The target is Genomic island nu Sa alpha2, from Staphylococcus.

Target sequence: MVSEEEFRLLKQSITELAAKMGNNQLETYSVSLLFLEMEYGLESFDKIFTAFLRYTSERHSDDMNAEDLKVLIDKYNESNHEISDFMKNKIIIGFATNYIPSLGELATELQTDMICNGIKKENN

Starting binder: SLFSEKTVKILEEILKAIDEVLGFDPNDDGQVPSKAMQQLVSMAQNGDDSPESAELAADALEEEGGVDDPEKREELVERILEVFAEHR

Co-folded model of the target and the binder:
């Protein structure tokens, strides 16, 4: 059984490695780490993963859109907390980079939008 | 990506087989239990096409999915193994 101190050190170690690999607010290198950090839960992760796989299996990449995927994230979010639009973008990017390559173009579009919005916020 | 295109295709076809055998609504992704999804992902990622692993996936579907039909359980195992065989 992992102690609380061992778990904290393990999580800290994984977070440090992810950051060295480029994990940041605009690029999700580990979508499972994102779910762990935000406490969205494993059941939500698996249901969203299933939903994304079914969604992409029936569509060409140019027929995919972020709003459809965000509806699926909300549908299977089993936490008591609303997931922000920013975090939904990170979830989509994470699944695209980790598991579902056909979402790659959509993930790039989302990353571009997040950069533009980030510049806008900092200029306020 | 952690998954190859082959791995993704195997998972997609297994999910379709599950829906066909169990009569799941493909628009209700909550019908596939987390435990079953974890087992199927592990099988697809590692290329584990053993009957024992397919039985664990069917057991997870039965336990949390409310399936208690032995003929459907047997059909699930066969369909899962067929998907792997088709991608060898």

All structures and binding outcomes here come from computation, and none from experiment.

## Round 1: L11E

L11E sharply reduces predicted binding relative to the starting design, which remains the template. In the binder's first helix, L11 rests against target L53. The mutant has no reliably modelled pose, so its contacts are unknown, but a charged carboxylate is probably a poor substitute for leucine beside a hydrophobic partner.

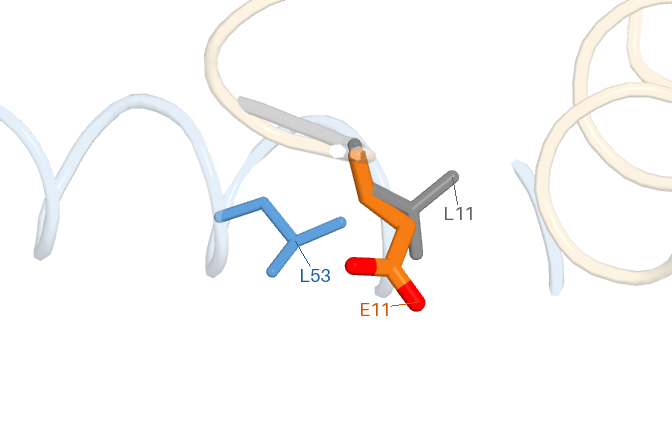
L11E beside target L53, with the variant laid onto the template's pose (old side chain gray, new one orange, target residues blue). Only one of the repeated predictions is pictured each time, with dashes for its possible hydrogen bonds; the description keeps to bonds found in a majority of the models.

## Round 2: M37R

With M37R, computed binding goes down steeply. Binder M37, in the second helix, lies against target D46, F49 and T50. Arginine could in principle pair with D46, but the mutant cannot be placed with confidence. Its bulky, charged tip may be hard to accommodate near the F49 ring.

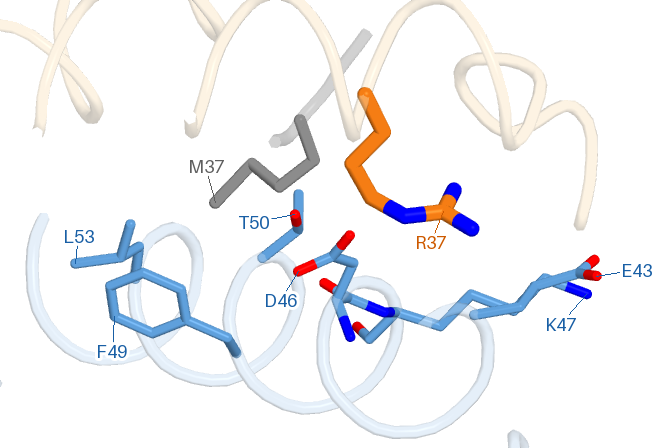
M37R among target E43, D46, K47, F49, T50 and L53.

## Round 3: D28I

D28I is predicted to be harmful. Binder D28 sits in the loop between the first two helices and only grazes target R54, K75 and Y76, while isoleucine grazes K75 alone. Binder M37 also loses its packing against target T50. With so little direct contact at position 28, the cost may come through a change in loop shape.

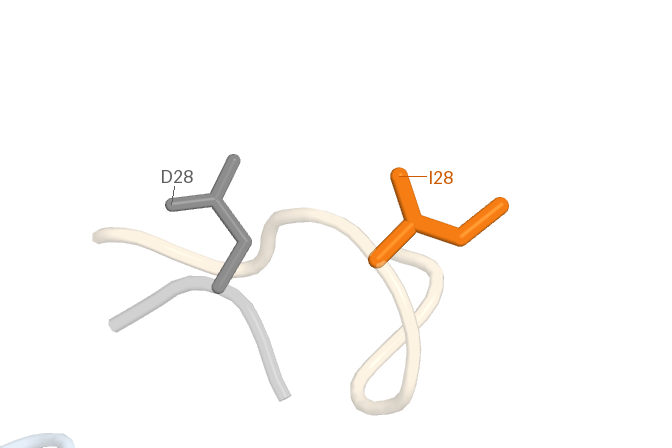
D28I with the old binder laid onto the new pose, and no target residue near enough to draw.

## Round 4: M37N

The modelled interaction gets weaker with M37N. Asparagine is shorter and more polar than methionine, so it may be less able to cover the surface formed by target D46, F49 and T50. No dependable pose is available to check that explanation.

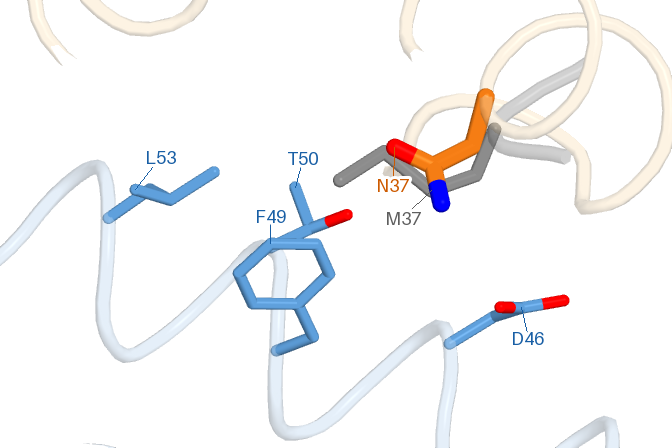
M37N with target D46, F49, T50 and L53.

## Round 5: M37I

For M37I, the predicted effect is negative. Isoleucine stays against target D46 and T50 but no longer packs with F49. Hydrophobicity alone is evidently not enough here, and the branched side chain may fit less comfortably than flexible methionine.

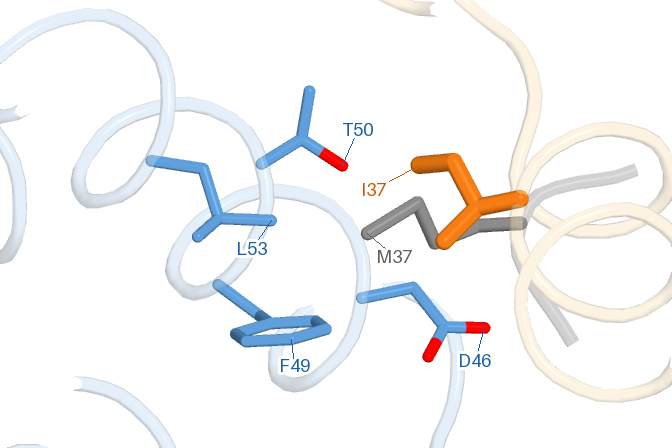
M37I facing target D46, F49, T50 and L53.

## Round 6: M37T

M37T leaves predicted binding essentially unchanged, and the template keeps methionine. Threonine retains target D46 and T50 and gives up F49, just as isoleucine does. Losing F49 therefore cannot by itself explain the previous round. The contacts do not reveal why threonine is better tolerated.

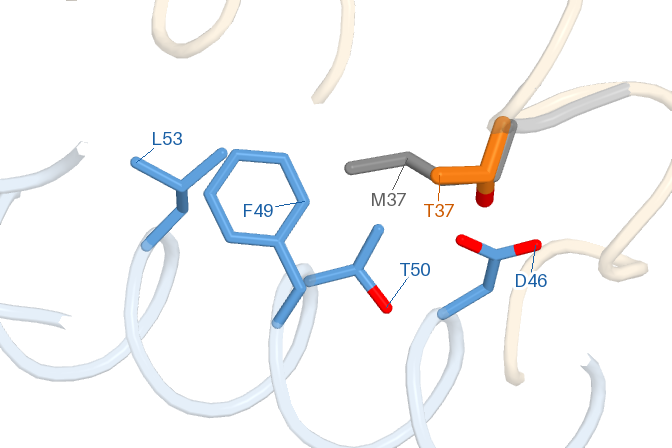
M37T next to target D46, F49, T50 and L53.

## Round 7: G30W

G30W is predicted to be harmless, with no gain to carry forward. Binder loop residue G30 brushes target K47 and Y76, and tryptophan, for all its size, only brushes Y76. Target R54 gains packing from binder D19 and a hydrogen bond from binder Q31, while binder N27 loses its backbone hydrogen bond to target K75. These changes may cancel out.

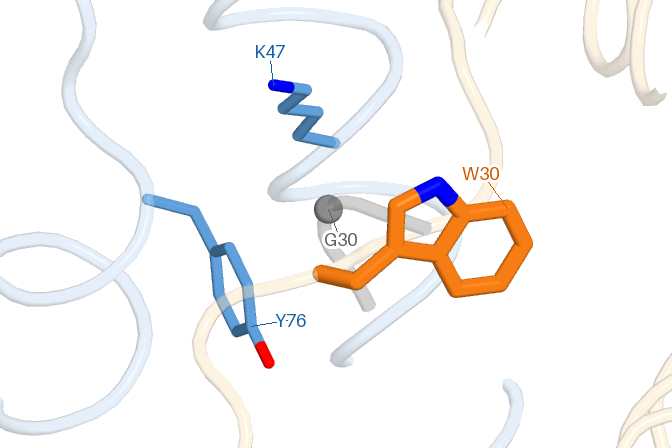
G30W near target K47 and Y76.

## Round 8: V32N

Computed binding holds about level with V32N, so valine stays. In the binder loop, V32 contacts target T50. Asparagine keeps that contact, adds target K47 and Y76, and hydrogen bonds to the K47 backbone. Other binder residues gain contacts with target R54 and K75. However, binder S34 loses its hydrogen bond to target D46, and binder M37 comes off target D46 and F49. Losses along the second helix seem to offset the gains.

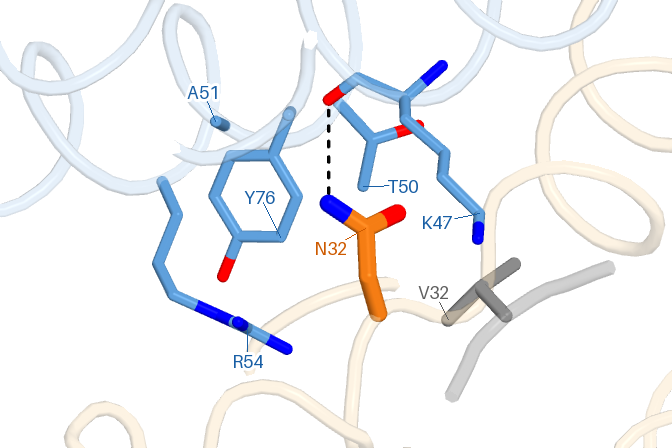
V32N with target K47, T50, A51, R54 and Y76.

## Round 9: D29S

D29S improves predicted binding and becomes the template. Binder loop residue D29 nestles against target T50, A51 and Y76, forms a salt bridge with R54, and hydrogen bonds to Y76 through both side chain and backbone. Serine keeps the packing and the backbone bond, while its hydroxyl bonds to R54 and the A51 backbone. Binder K16 also gains a salt bridge with target E58. A small side chain that can donate a hydrogen bond may suit this niche better than a carboxylate.

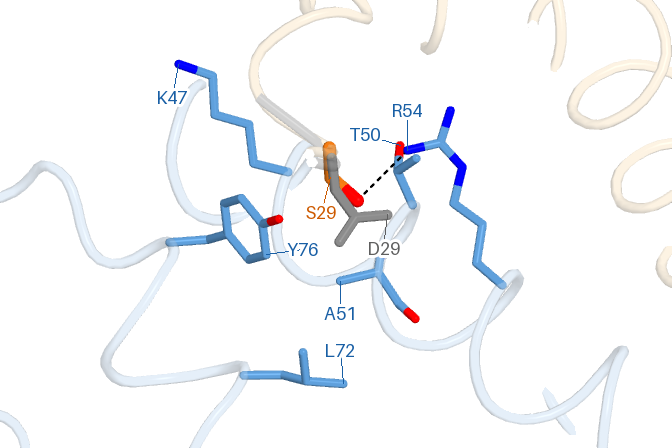
D29S surrounded by target K47, T50, A51, R54, L72 and Y76.

## Round 10: G30S

Adding G30S makes the modelled interaction stronger, and the template now carries D29S + G30S. Like glycine, the new serine only skims target K47 and Y76, with a light touch on E78 as well. The clearer change is next door, where binder S29 trades packing on target A51 for packing on K47 and a hydrogen bond to its backbone. The benefit may be indirect, with serine restricting the loop more than glycine does.

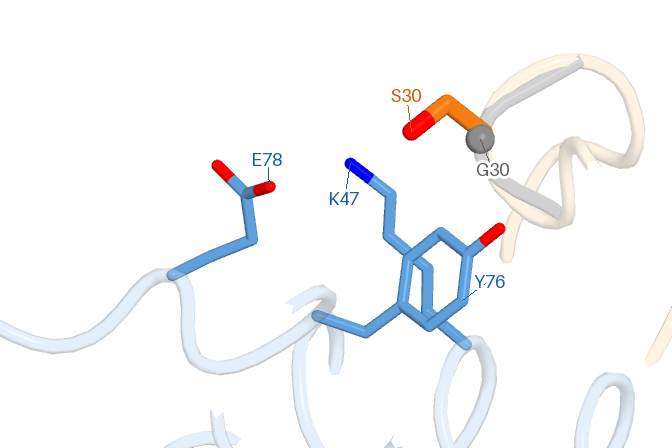
G30S beside target K47, Y76 and E78.

## Round 11: D19P

The predicted effect of D19P is strongly negative. Binder D19, in the first helix, forms a salt bridge with target R54. Proline removes the charge and also lacks the backbone NH used in helical hydrogen bonding. Either could matter, and the mutant's pose is too uncertain to interpret.

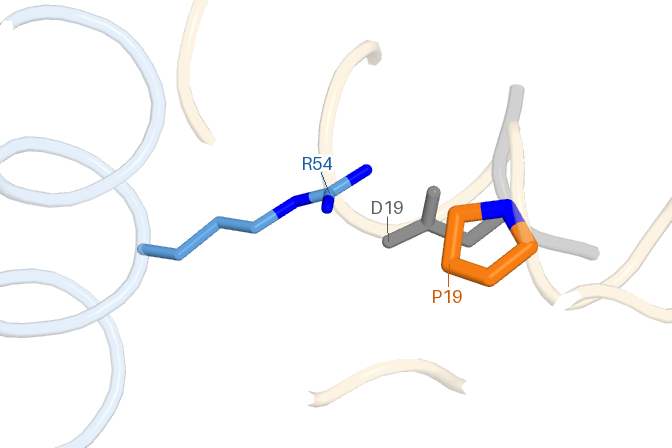
D19P opposite target R54.

## Round 12: D28S

D28S sends computed binding far down. In the current template, the backbone of binder D28 hydrogen bonds to target R54. Serine loses that bond and only grazes target K75 and Y76. Binder N27 also loses its backbone bond to Y76, and binder S29 loses its hold on target K47, although binder Q31 gains packing there. Together with D28I, this suggests that aspartate helps organize the loop.

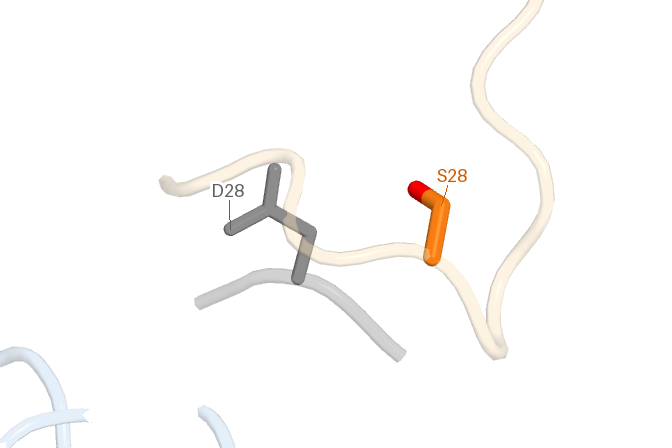
D28S with the old binder superimposed on the new pose, and no target residue within drawing range.

## Round 13: L2N

Predicted binding is about the same with L2N, which is not kept. Near the binder's N terminus, L2 lies against target N98 and Y99 and shares a backbone hydrogen bond with N98. Asparagine makes only glancing contact with target T97 and N98, and binder F3 comes away from target F49. These contacts appear dispensable in this setting.

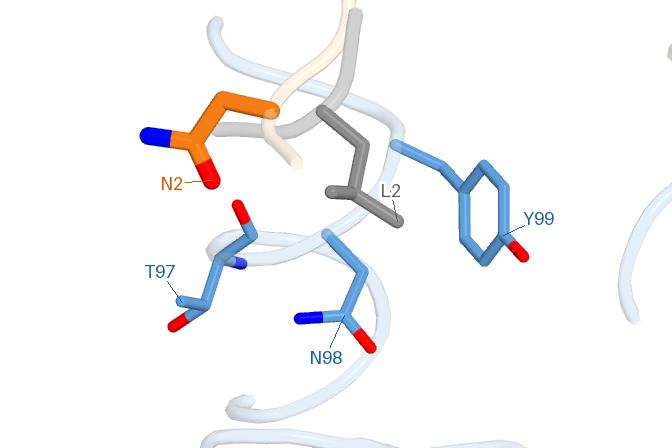
L2N alongside target T97, N98 and Y99.

## Round 14: E12Q

E12Q is predicted to be helpful and joins the template. Binder E12, in the first helix, simply leans on target S57. Glutamine keeps that contact, packs against target L53, and hydrogen bonds to the L53 backbone and to target T56. The likely advantage is that an amide can donate a hydrogen bond to a backbone carbonyl, which the similarly sized, charged glutamate cannot.

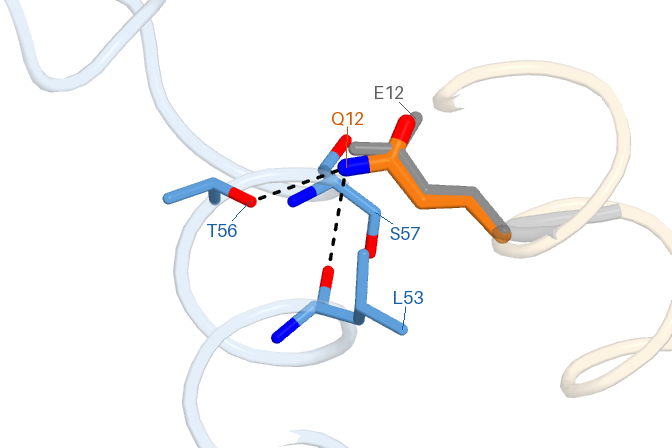
E12Q with target L53, T56 and S57.

## Round 15: K16S

K16S has little effect on computed binding, and the template retains lysine. Binder K16 reaches from the first helix to form a salt bridge with target E58, whereas serine has no consistent target contact. That bridge seems to contribute little, making it a less likely explanation for the gain from D29S.

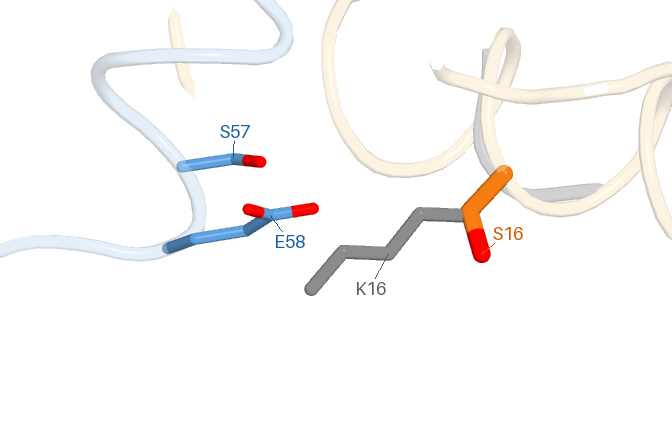
K16S near target S57 and E58.

## Round 16: M37K

With M37K, the modelled interaction gets much weaker. Lysine keeps methionine's packing against target D46 and F49 and adds a salt bridge to D46, but loses T50. Binder S30 gains a hydrogen bond to target K47, while binder L11 and Q38 lose packing against target L53 and D46, respectively. As with arginine, accommodating a long, positive side chain seems to cost more than the nearby acid can repay.

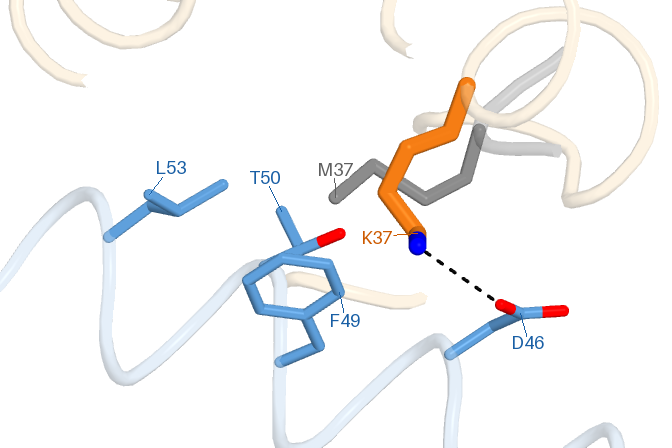
M37K against target D46, F49, T50 and L53.

## Round 17: S34N

S34N reduces predicted binding and is left out. At this position in the binder's second helix, both serine and asparagine touch target D46 and hydrogen bond to it. Binder M37, however, loses its packing against D46, perhaps because the larger asparagine shifts how the helix sits.

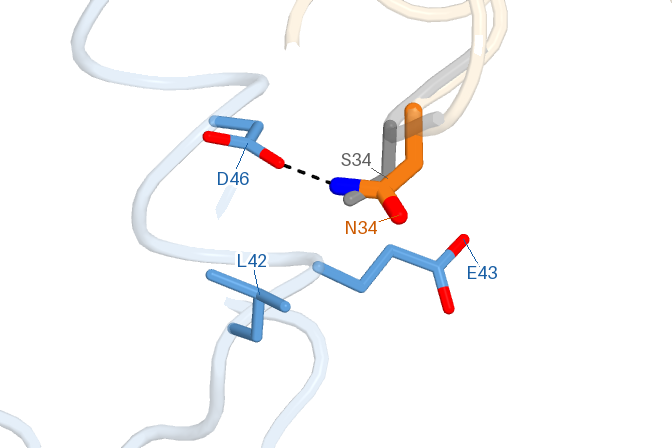
S34N beside target L42, E43 and D46.

## The final design and what the predictions favor

The best design is E12Q + D29S + G30S. Its predicted binding is greatly improved over the start, and its interface is modelled with confidence.

Final binder: SLFSEKTVKILQEILKAIDEVLGFDPNDSSQVPSKAMQQLVSMAQNGDDSPESAELAADALEEEGGVDDPEKREELVERILEVFAEHR

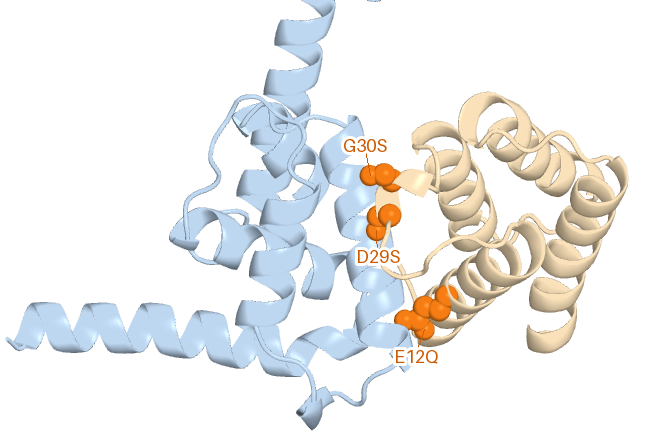
The whole final complex, with the target pale blue, the binder pale orange and the side chains changed by E12Q + D29S + G30S as orange spheres.

Along the binder's first helix, the predictions favor hydrophobic L11 against target L53 and a neutral amide at position 12 to bond with target L53 and T56. Binder L15, never varied, adds packing, and binder D19 pairs with target R54. Avoid glutamate at 11 and proline at 19.

In the binder loop, which meets target K47, T50, A51, R54, K75 and Y76, they favor small, polar serines at 29 and 30. Aspartate is preferred over isoleucine or serine at 28, even though its bond to the target runs through the backbone.

On the second helix, facing target D46, F49 and T50, they favor serine over asparagine at binder position 34, and methionine or threonine at 37. Avoid isoleucine and asparagine at 37, and especially lysine and arginine. Binder positions 2, 16 and 32 look more forgiving, although each is tested with only one substitution.